The target is a bacterial MmcQ/YjbR family DNA-binding protein.

Target sequence: MTPAAFRKLALSHHETEERQHMNHPDFRVAGKIFATLGYPDKTRGMVKLSPEDQHYFSKDYPDIFIPVKGAWGRRGATSVQLKAAKKEVLAKAIAAAWRNVAPRRLVQPKNST

Starting nanobody, numbered sequentially along the chain: QVQLQESGGGLVQPGGSLRLSCAASGFTLDTYTMGWFRQAPGKEREFVAASDSEGEYANYADSVKGRFTISTDNAKNTVYLQMNSLNSGDTAVYYCAASDQFFFFMIHESDYDYWGQGTQVTVSS

Backbone model:
Amino acid sequence: MTPAAFRKLALSHHETEERQHMNHPDFRVAGKIFATLGYPDKTRGMVKLSPEDQHYFSKDYPDIFIPVKGAWGRRGATSVQLKAAKKEVLAKAIAAAWRNVAPRRLVQPKNST
Amino acid sequence: QVQLQESGGGLVQPGGSLRLSCAASGFTLDTYTMGWFRQAPGKEREFVAASDSEGEYANYADSVKGRFTISTDNAKNTVYLQMNSLNSGDTAVYYCAASDQFFFFMIHESDYDYWGQGTQVTVSS
Repeated sequence: MTPAAFRKLALSHHETEERQHMNHPDFRVAGKIFATLGYPDKTRGMVKLSPEDQHYFSKDYPDIFIPVKGAWGRRGATSVQLKAAKKEVLAKAIAAAWRNVAPRRLVQPKNST
Repeated sequence: QVQLQESGGGLVQPGGSLRLSCAASGFTLDTYTMGWFRQAPGKEREFVAASDSEGEYANYADSVKGRFTISTDNAKNTVYLQMNSLNSGDTAVYYCAASDQFFFFMIHESDYDYWGQGTQVTVSS
């Protein structure tokens, strides 16, 4: 997948906004970041997963989803190798990140994956 | 109840060094992102440096890279800015900032929810 495809998937979620500084987009729901692009370079994105979801994504797809180092990784921050990620898997990871960060008013049981 | 208190500002000669401190209360540093910003007279407040609590991810403005170092002391709940090789362009009010969000490029002031009062750094020419 490309950075543009990642961006499109992230922006498809309810109340999602994009900010950008120095060509490093971030995607926010209710002011809270759930995904980013461009760190450490344009080949990578990041998704803020729950620790539980991070475990499953990094176990099932260890060449795509890699926990970041340190306290942020232990709290669910997960690096995404964009070229290795297929649309279906990336869409699931982004949706899980959005659900993890979104206010409860936006998360409906029937919309859970 | 979150409070940030800067200290260590002052007058310094060109080429000199200062260490700024920012004591945090009302939270522990563990998952917070800590940052330093500065504002020169008549200019916008600009990003200087940011770090996670463990020093795994530090980011610097290009104008200070290689001269300034952000660090933390989790036991003292304090973040530091070591400023070396100071020049007149570094004259500003320096602000400590904190956010409970974390990502690699927390370089915009709107990313931070908590701010100190600022400490003046003056580099005499």

All structures here are computed, and each outcome describes a predicted shift in binding that has not been measured.

## Trial 1

The binder takes three substitutions, Thr31 to Gly in CDR1, Glu56 to Ile in CDR2 and Phe102 to Met in CDR3, and comes out ahead of the start in the prediction. Met102 lies against the target's Lys48, Trp72, Arg75 and Ala77, as Phe did, and Ile56 still rests on the target's Lys69. Gly31 gives up a hydrogen bond to the target's Arg75, while the binder's Asp113 gains a salt bridge to the target's Lys32. Flexible Met may fit its site more easily, but no single change can be credited. This design becomes the reference.

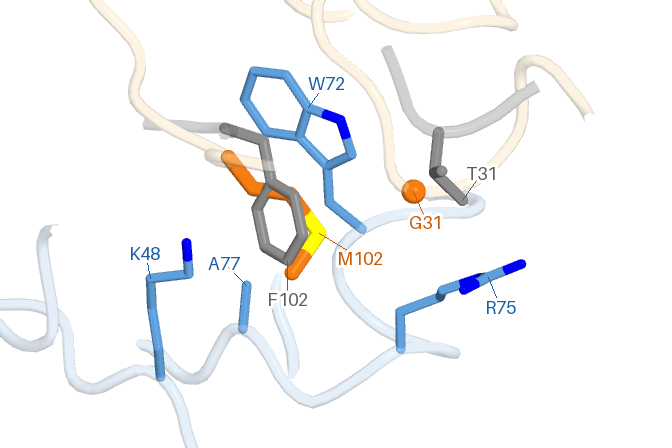
Phe102 to Met and Thr31 to Gly near the target's Lys48, Trp72, Arg75 and Ala77, with old side chains gray, new ones orange and target residues blue. Here and below, any dashes link polar atoms that lie close in one sampled model; the text goes by what most predictions agree on, which may be fewer bonds.

## Trial 2

With Tyr57 to Leu in CDR2 and Asp113 to Tyr in CDR3, the binder falls behind in the prediction. Tyr57 touches the target's Tyr39, Val68, Lys69 and Trp72 and hydrogen-bonds to the Lys69 backbone; the shorter, nonpolar Leu reaches only Trp72. Tyr113 loses the salt bridge to the target's Lys32. Either loss could matter, and the reference stands.

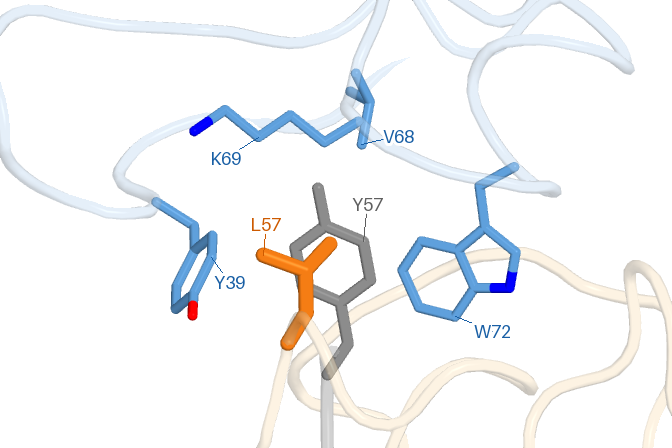
Tyr57 to Leu among the target's Tyr39, Val68, Lys69 and Trp72.

## Trial 3

Asp30 to Trp in CDR1 and Met102 to Leu leave the prediction about level. Leu102 keeps the same four target neighbors, suggesting that this site accepts more than one hydrophobic shape. Trp30 trades a backbone hydrogen bond with the target's Arg75 for packing against Ala71 and Arg74. Neither substitution is kept.

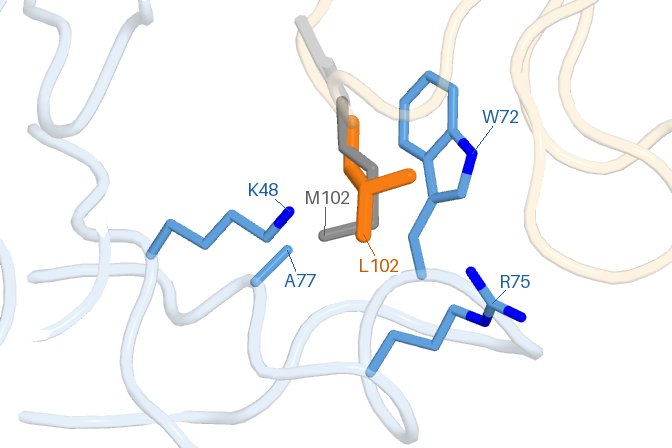
Met102 to Leu beside the target's Lys48, Trp72, Arg75 and Ala77.

## Trial 4

Two conservative CDR3 substitutions, Ile107 to Val and Asp113 to Glu, make little predicted difference. Val107 still meets the target's His21 and Met22, and Glu113 preserves the salt bridge to Lys32. The chemistry is much the same, and the reference is unchanged.

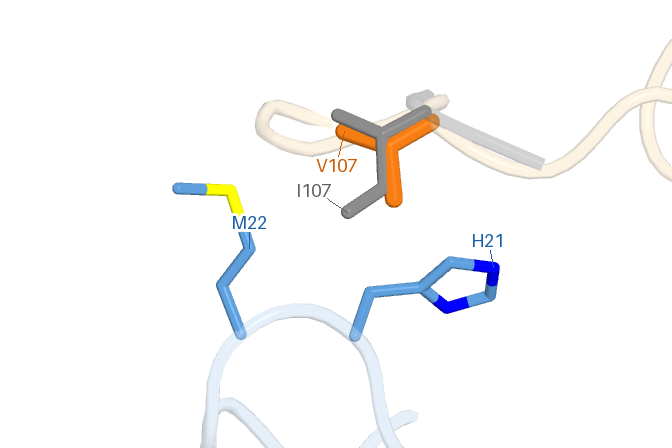
Ile107 to Val next to the target's His21 and Met22.

## Trial 5

Phe104 to Pro and Ile107 to Asp, both in CDR3, finish roughly even with the reference in the prediction. Pro104 holds on to the target's Tyr39 and Trp72 but loses Met46, and Asp107 stays against His21 and Met22. The binder's Tyr57 and His108 also lose their packing on the target's Lys69 and His21, respectively. Apparently neither 104 nor 107 needs a large hydrophobic side chain. The pair is not adopted.

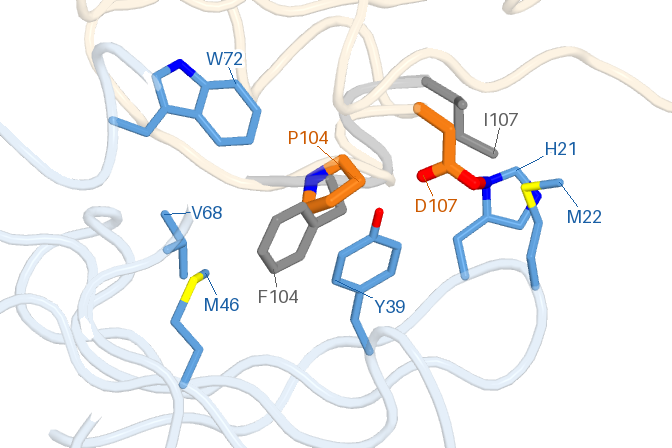
Phe104 to Pro and Ile107 to Asp, with the target's His21, Met22, Tyr39, Met46 and Trp72.

## Trial 6

The prediction puts Met102 to Arg, combined with His108 to Gly in CDR3, behind the reference. Arg102 brings a positive charge close to the target's Lys48 and Arg75, and Gly108 no longer touches His21. The binder's Phe103 also shifts its contacts from the target's Asp26 toward Phe34, Met46 and Lys48. Charge repulsion is a plausible cause, though the lost histidine may contribute. Both are discarded.

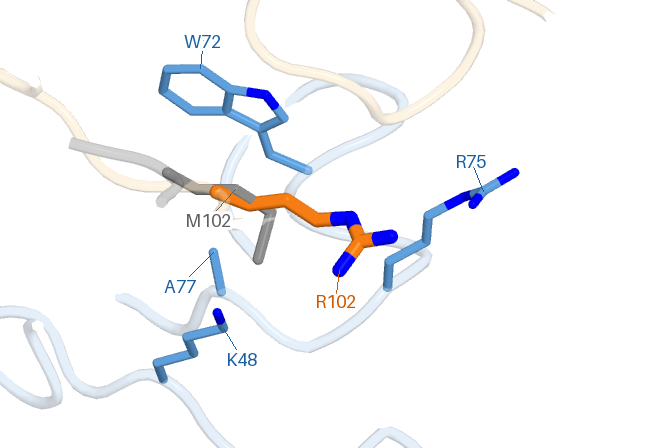
Met102 to Arg amid the target's Lys48, Trp72, Arg75 and Ala77.

## Trial 7

Ile107 to Thr with His108 to Leu comes out neither ahead nor behind in the prediction. Thr107 only grazes the target's His21 and Met22, while Leu108 takes over the packing on His21. Tight contact at 107 again looks dispensable. The reference stays.

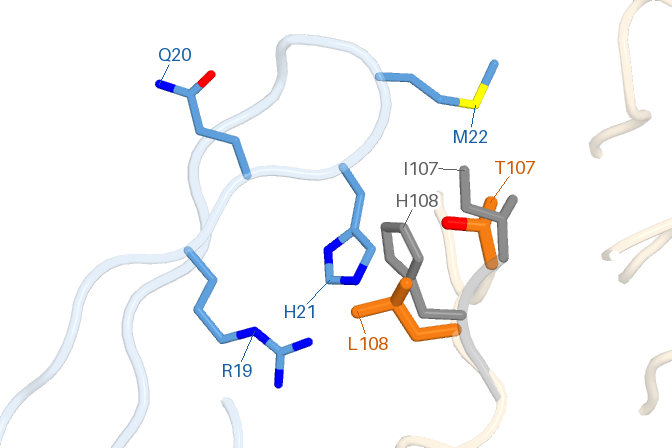
His108 to Leu and Ile107 to Thr near the target's Arg19, Gln20, His21 and Met22.

## Trial 8

Phe103 to Tyr and Phe104 to Gln move the binder ahead in the prediction. Tyr103 keeps its ring against the target's Asp26, Ile33 and Thr36, loses His21, and gains a hydrogen bond to the His24 backbone, which its added hydroxyl could supply. Gln104 makes only slight contact with the target's Tyr39 and Trp72 and leaves Met46. Elsewhere, the binder's Asn59 and Met106 now meet the target's Met22 and Ile33, respectively. The hydrogen bond is an appealing explanation, although it is not tested alone. Both substitutions enter the reference.

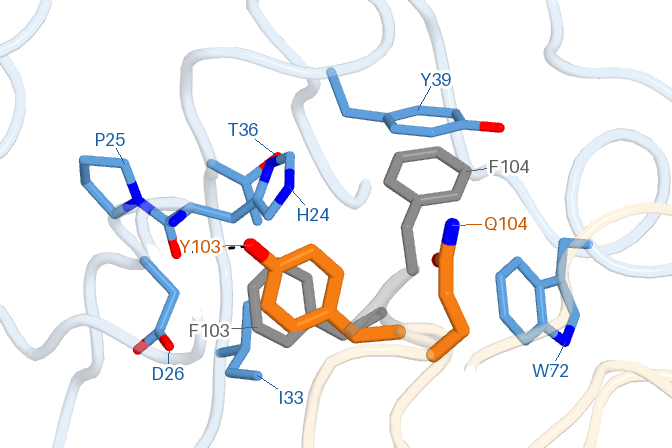
Phe103 to Tyr and Phe104 to Gln, with the target's His24, Asp26, Ile33, Thr36, Tyr39 and Trp72.

## Trial 9

Carrying Ile56 to Trp and His108 to Glu, the design comes out ahead in the prediction. The partners do not change: position 56 lies on the target's Lys69 and position 108 on its His21, so the contacts do not explain the gain. An indole may cover the lysine chain better, and an acid may suit the surroundings of the target's Arg19. This is the new reference.

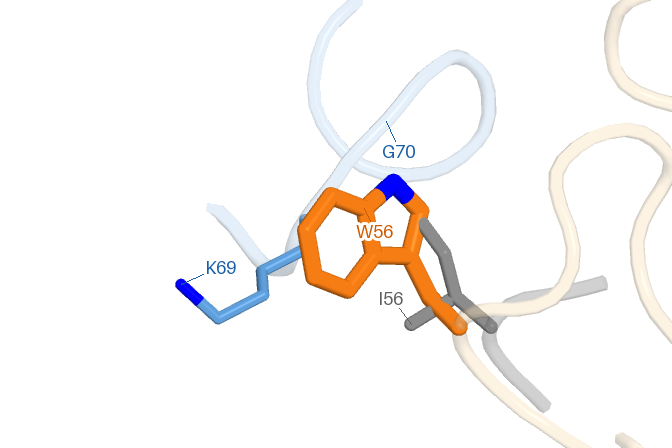
Ile56 to Trp beside the target's Lys69 and Gly70.

## Trial 10

Glu54 to Asp in CDR2 and Trp56 to Ile produce a predicted tie. The shorter Asp54 keeps its hydrogen bond to the target's Ala71 backbone but loses Gly70 and the salt bridge to Arg74. Ile56 still contacts Lys69. New backbone hydrogen bonds from the binder's Gly31 and Asp100 to the target's Trp72 and Arg75 region may compensate, though Asp30 loses one. The tie cautions against crediting Trp56 alone for the previous gain. Neither change is retained.

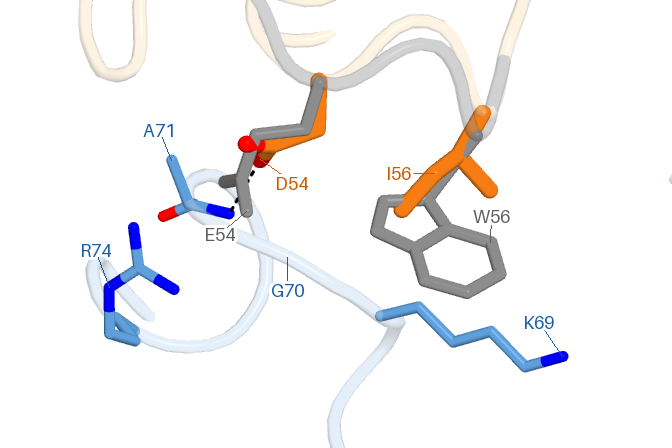
Glu54 to Asp and Trp56 to Ile along the target's Lys69, Gly70, Ala71 and Arg74.

## Trial 11

Together, Asp30 to Met, Asp52 to Ser in CDR2 and Tyr57 to Arg land far behind in the prediction. The variant has no reliable modelled placement, so its contacts cannot be read. In the reference, Asp30 forms a salt bridge with the target's Arg74, Asp52 lies against Trp72, and Tyr57 spans Tyr39, Val68, Lys69 and Trp72. Removing two acids and adding a base probably suits this positively charged patch poorly, as may losing the tyrosine ring. All three are dropped.

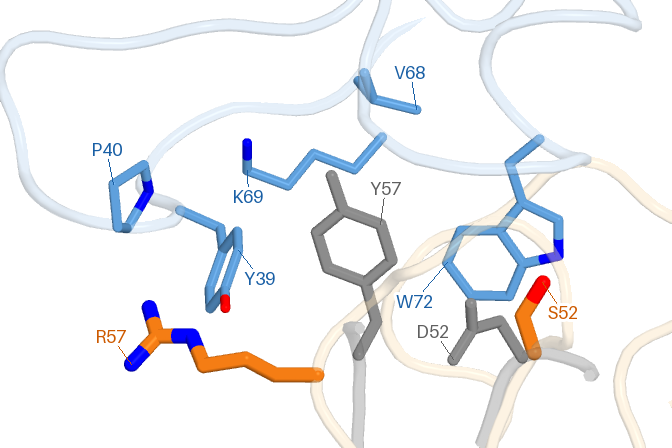
Tyr57 to Arg and Asp52 to Ser, laid onto the reference pose near the target's Tyr39, Val68, Lys69 and Trp72.

## Trial 12

Trp56 to Val, paired with Ser110 to Thr in CDR3, comes out behind in the prediction. Val56 scarcely reaches the target's Lys69, and Thr110 only brushes Arg19, as Ser did. The binder's Thr33 loses the target's Trp72, while the binder's Asp100 gains a salt bridge to Lys32. Val may be too small for a contact that both Ile and Trp can make. The reference holds.

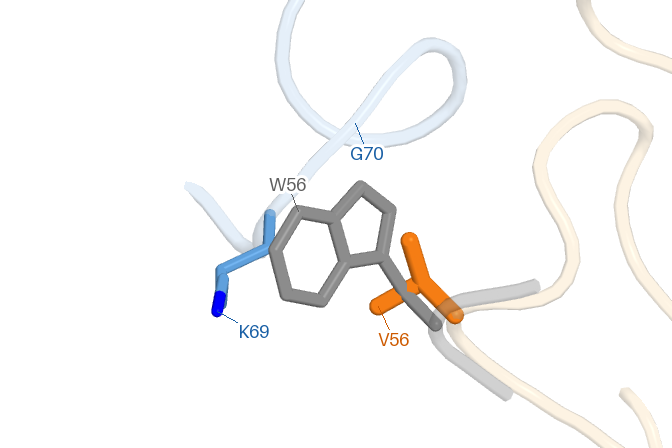
Trp56 to Val beside the target's Lys69 and Gly70.

## Trial 13

Tyr57 to Trp and Asp113 to Glu put the binder far behind in the prediction. Trp57 retains all the tyrosine's target partners and the hydrogen bond to the Lys69 backbone, and position 113 merely goes from a faint touch on the target's Lys32 to none. The contacts do not account for so large a drop. Since Glu113 was tolerated in trial 4, the bulkier ring is the likelier cause. Neither is kept.

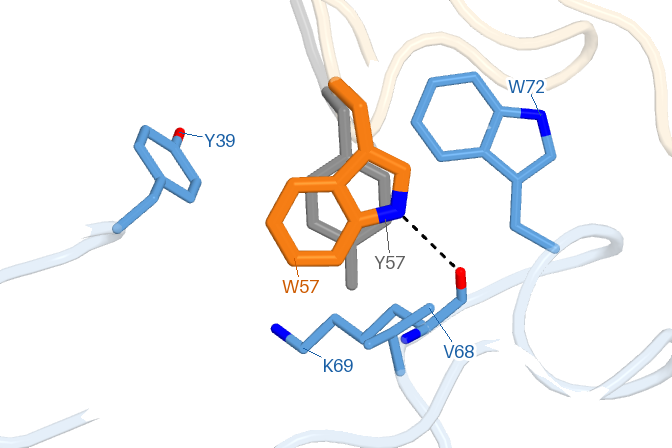
Tyr57 to Trp among the target's Tyr39, Val68, Lys69 and Trp72.

## Trial 14

Asn59 to Ala in CDR2 and Ser110 to Glu bring the design out ahead in the prediction. Glu110 forms a salt bridge with the target's Arg19, which Ser hardly reached. Ala59 largely withdraws from the target's Met22, and the binder's framework residue Phe47 now packs there. The binder's Met102 regains the target's Ala77, and a backbone hydrogen bond to Arg75 passes from the binder's Asp30 to Gly31. The new charge pair probably helps, though the repacking may too. Both substitutions join the reference.

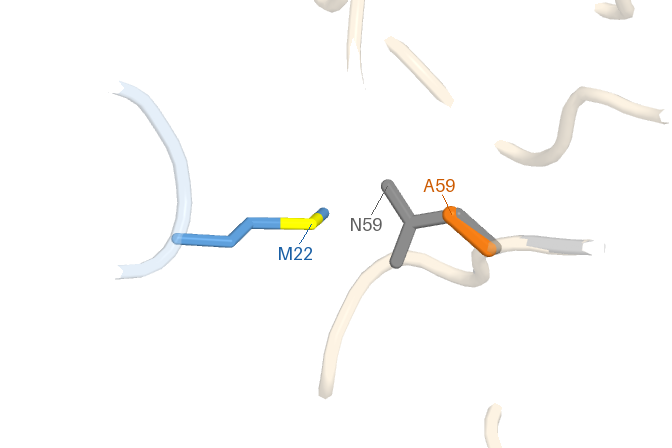
Asn59 to Ala next to the target's Met22.

## Trial 15

With Gly31 to Leu, Glu54 to Asp and Glu108 to Arg, the prediction falls far behind the reference. Arg108 still meets the target's His21 but sets a positive charge near Arg19. Leu31 replaces a backbone hydrogen bond to the target's Arg75 with packing, while Asp54 this time keeps every contact, including the Arg74 salt bridge. The binder's Asp30 loses its bridge to Arg74, and Phe47 and Met102 lose their latest gains, although Asp100 pairs with the target's Lys32. Repulsion at 108 and crowding at 31 are the likelier causes. None is carried forward.

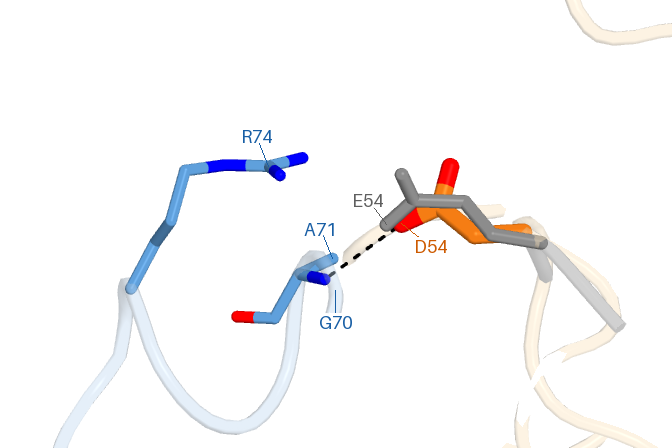
Glu54 to Asp beside the target's Gly70, Ala71 and Arg74.

## Trial 16

Trp56 to Ile, Gln104 to Pro and Glu110 to Ser leave the binder behind in the prediction. Ile56 stays on the target's Lys69 and Pro104 packs more closely on Tyr39 and Trp72, but Ser110 gives up the Arg19 salt bridge, and the binder's Met106 loses the target's Ile33. Ile56 and Pro104 each appeared in a level trial, so the missing salt bridge is the leading suspect. The reference is retained.

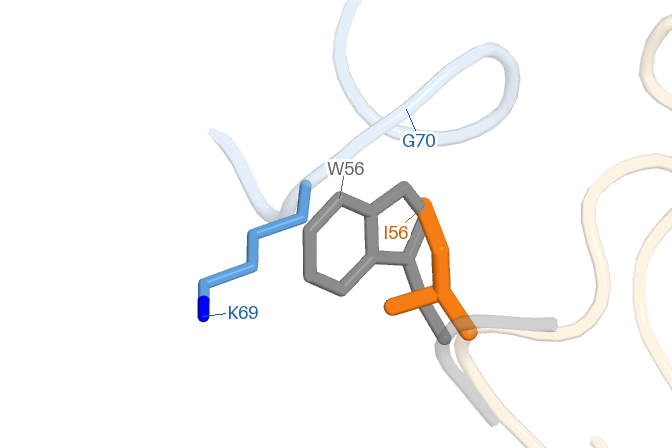
Trp56 to Ile beside the target's Lys69 and Gly70.

## The resulting design

The best design is that of trial 14, which comes out far ahead of the start in the prediction and has a confidently modelled interface. It carries Gly31, Trp56, Ala59, Met102, Tyr103, Gln104, Glu108 and Glu110.

Final sequence: QVQLQESGGGLVQPGGSLRLSCAASGFTLDGYTMGWFRQAPGKEREFVAASDSEGWYAAYADSVKGRFTISTDNAKNTVYLQMNSLNSGDTAVYYCAASDQMYQFMIEEEDYDYWGQGTQVTVSS

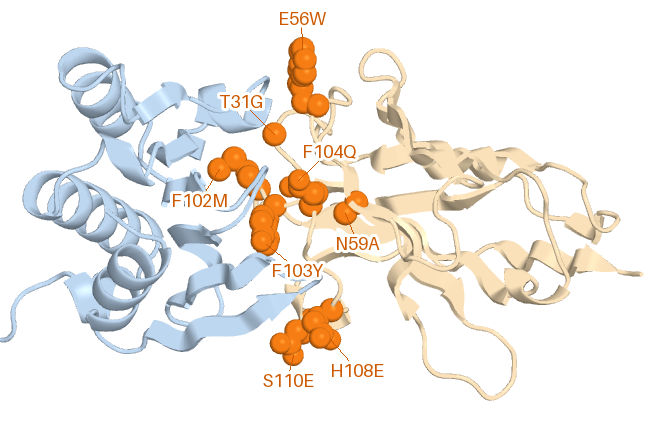
The whole final complex, with the target pale blue, the binder pale orange and side chains that differ from the start as orange spheres.

## What the target wants

The predictions favor a packed core flanked by acids, with the caveat that every substitution was tried in combination. On the binder, the core is Tyr57 against the target's Tyr39, Val68, Lys69 and Trp72; an uncharged hydrophobic residue such as Met or Leu at 102; and Tyr103 reaching the target's His24 backbone. Position 56 does best with Trp or Ile over the target's Lys69, and the favored designs have Gly at 31. Positions 104 and 107 accept varied side chains.

Around that core, the favored design pairs the binder's Asp30 and Glu54 with the target's Arg74, Glu110 with Arg19 and Asp111 with Arg28, and places Glu108 against His21. The predictions argue against replacing Tyr57, shrinking 56 to Val, removing the acid at 110, or putting Arg at 102 or 108, where the target already presents positive charge.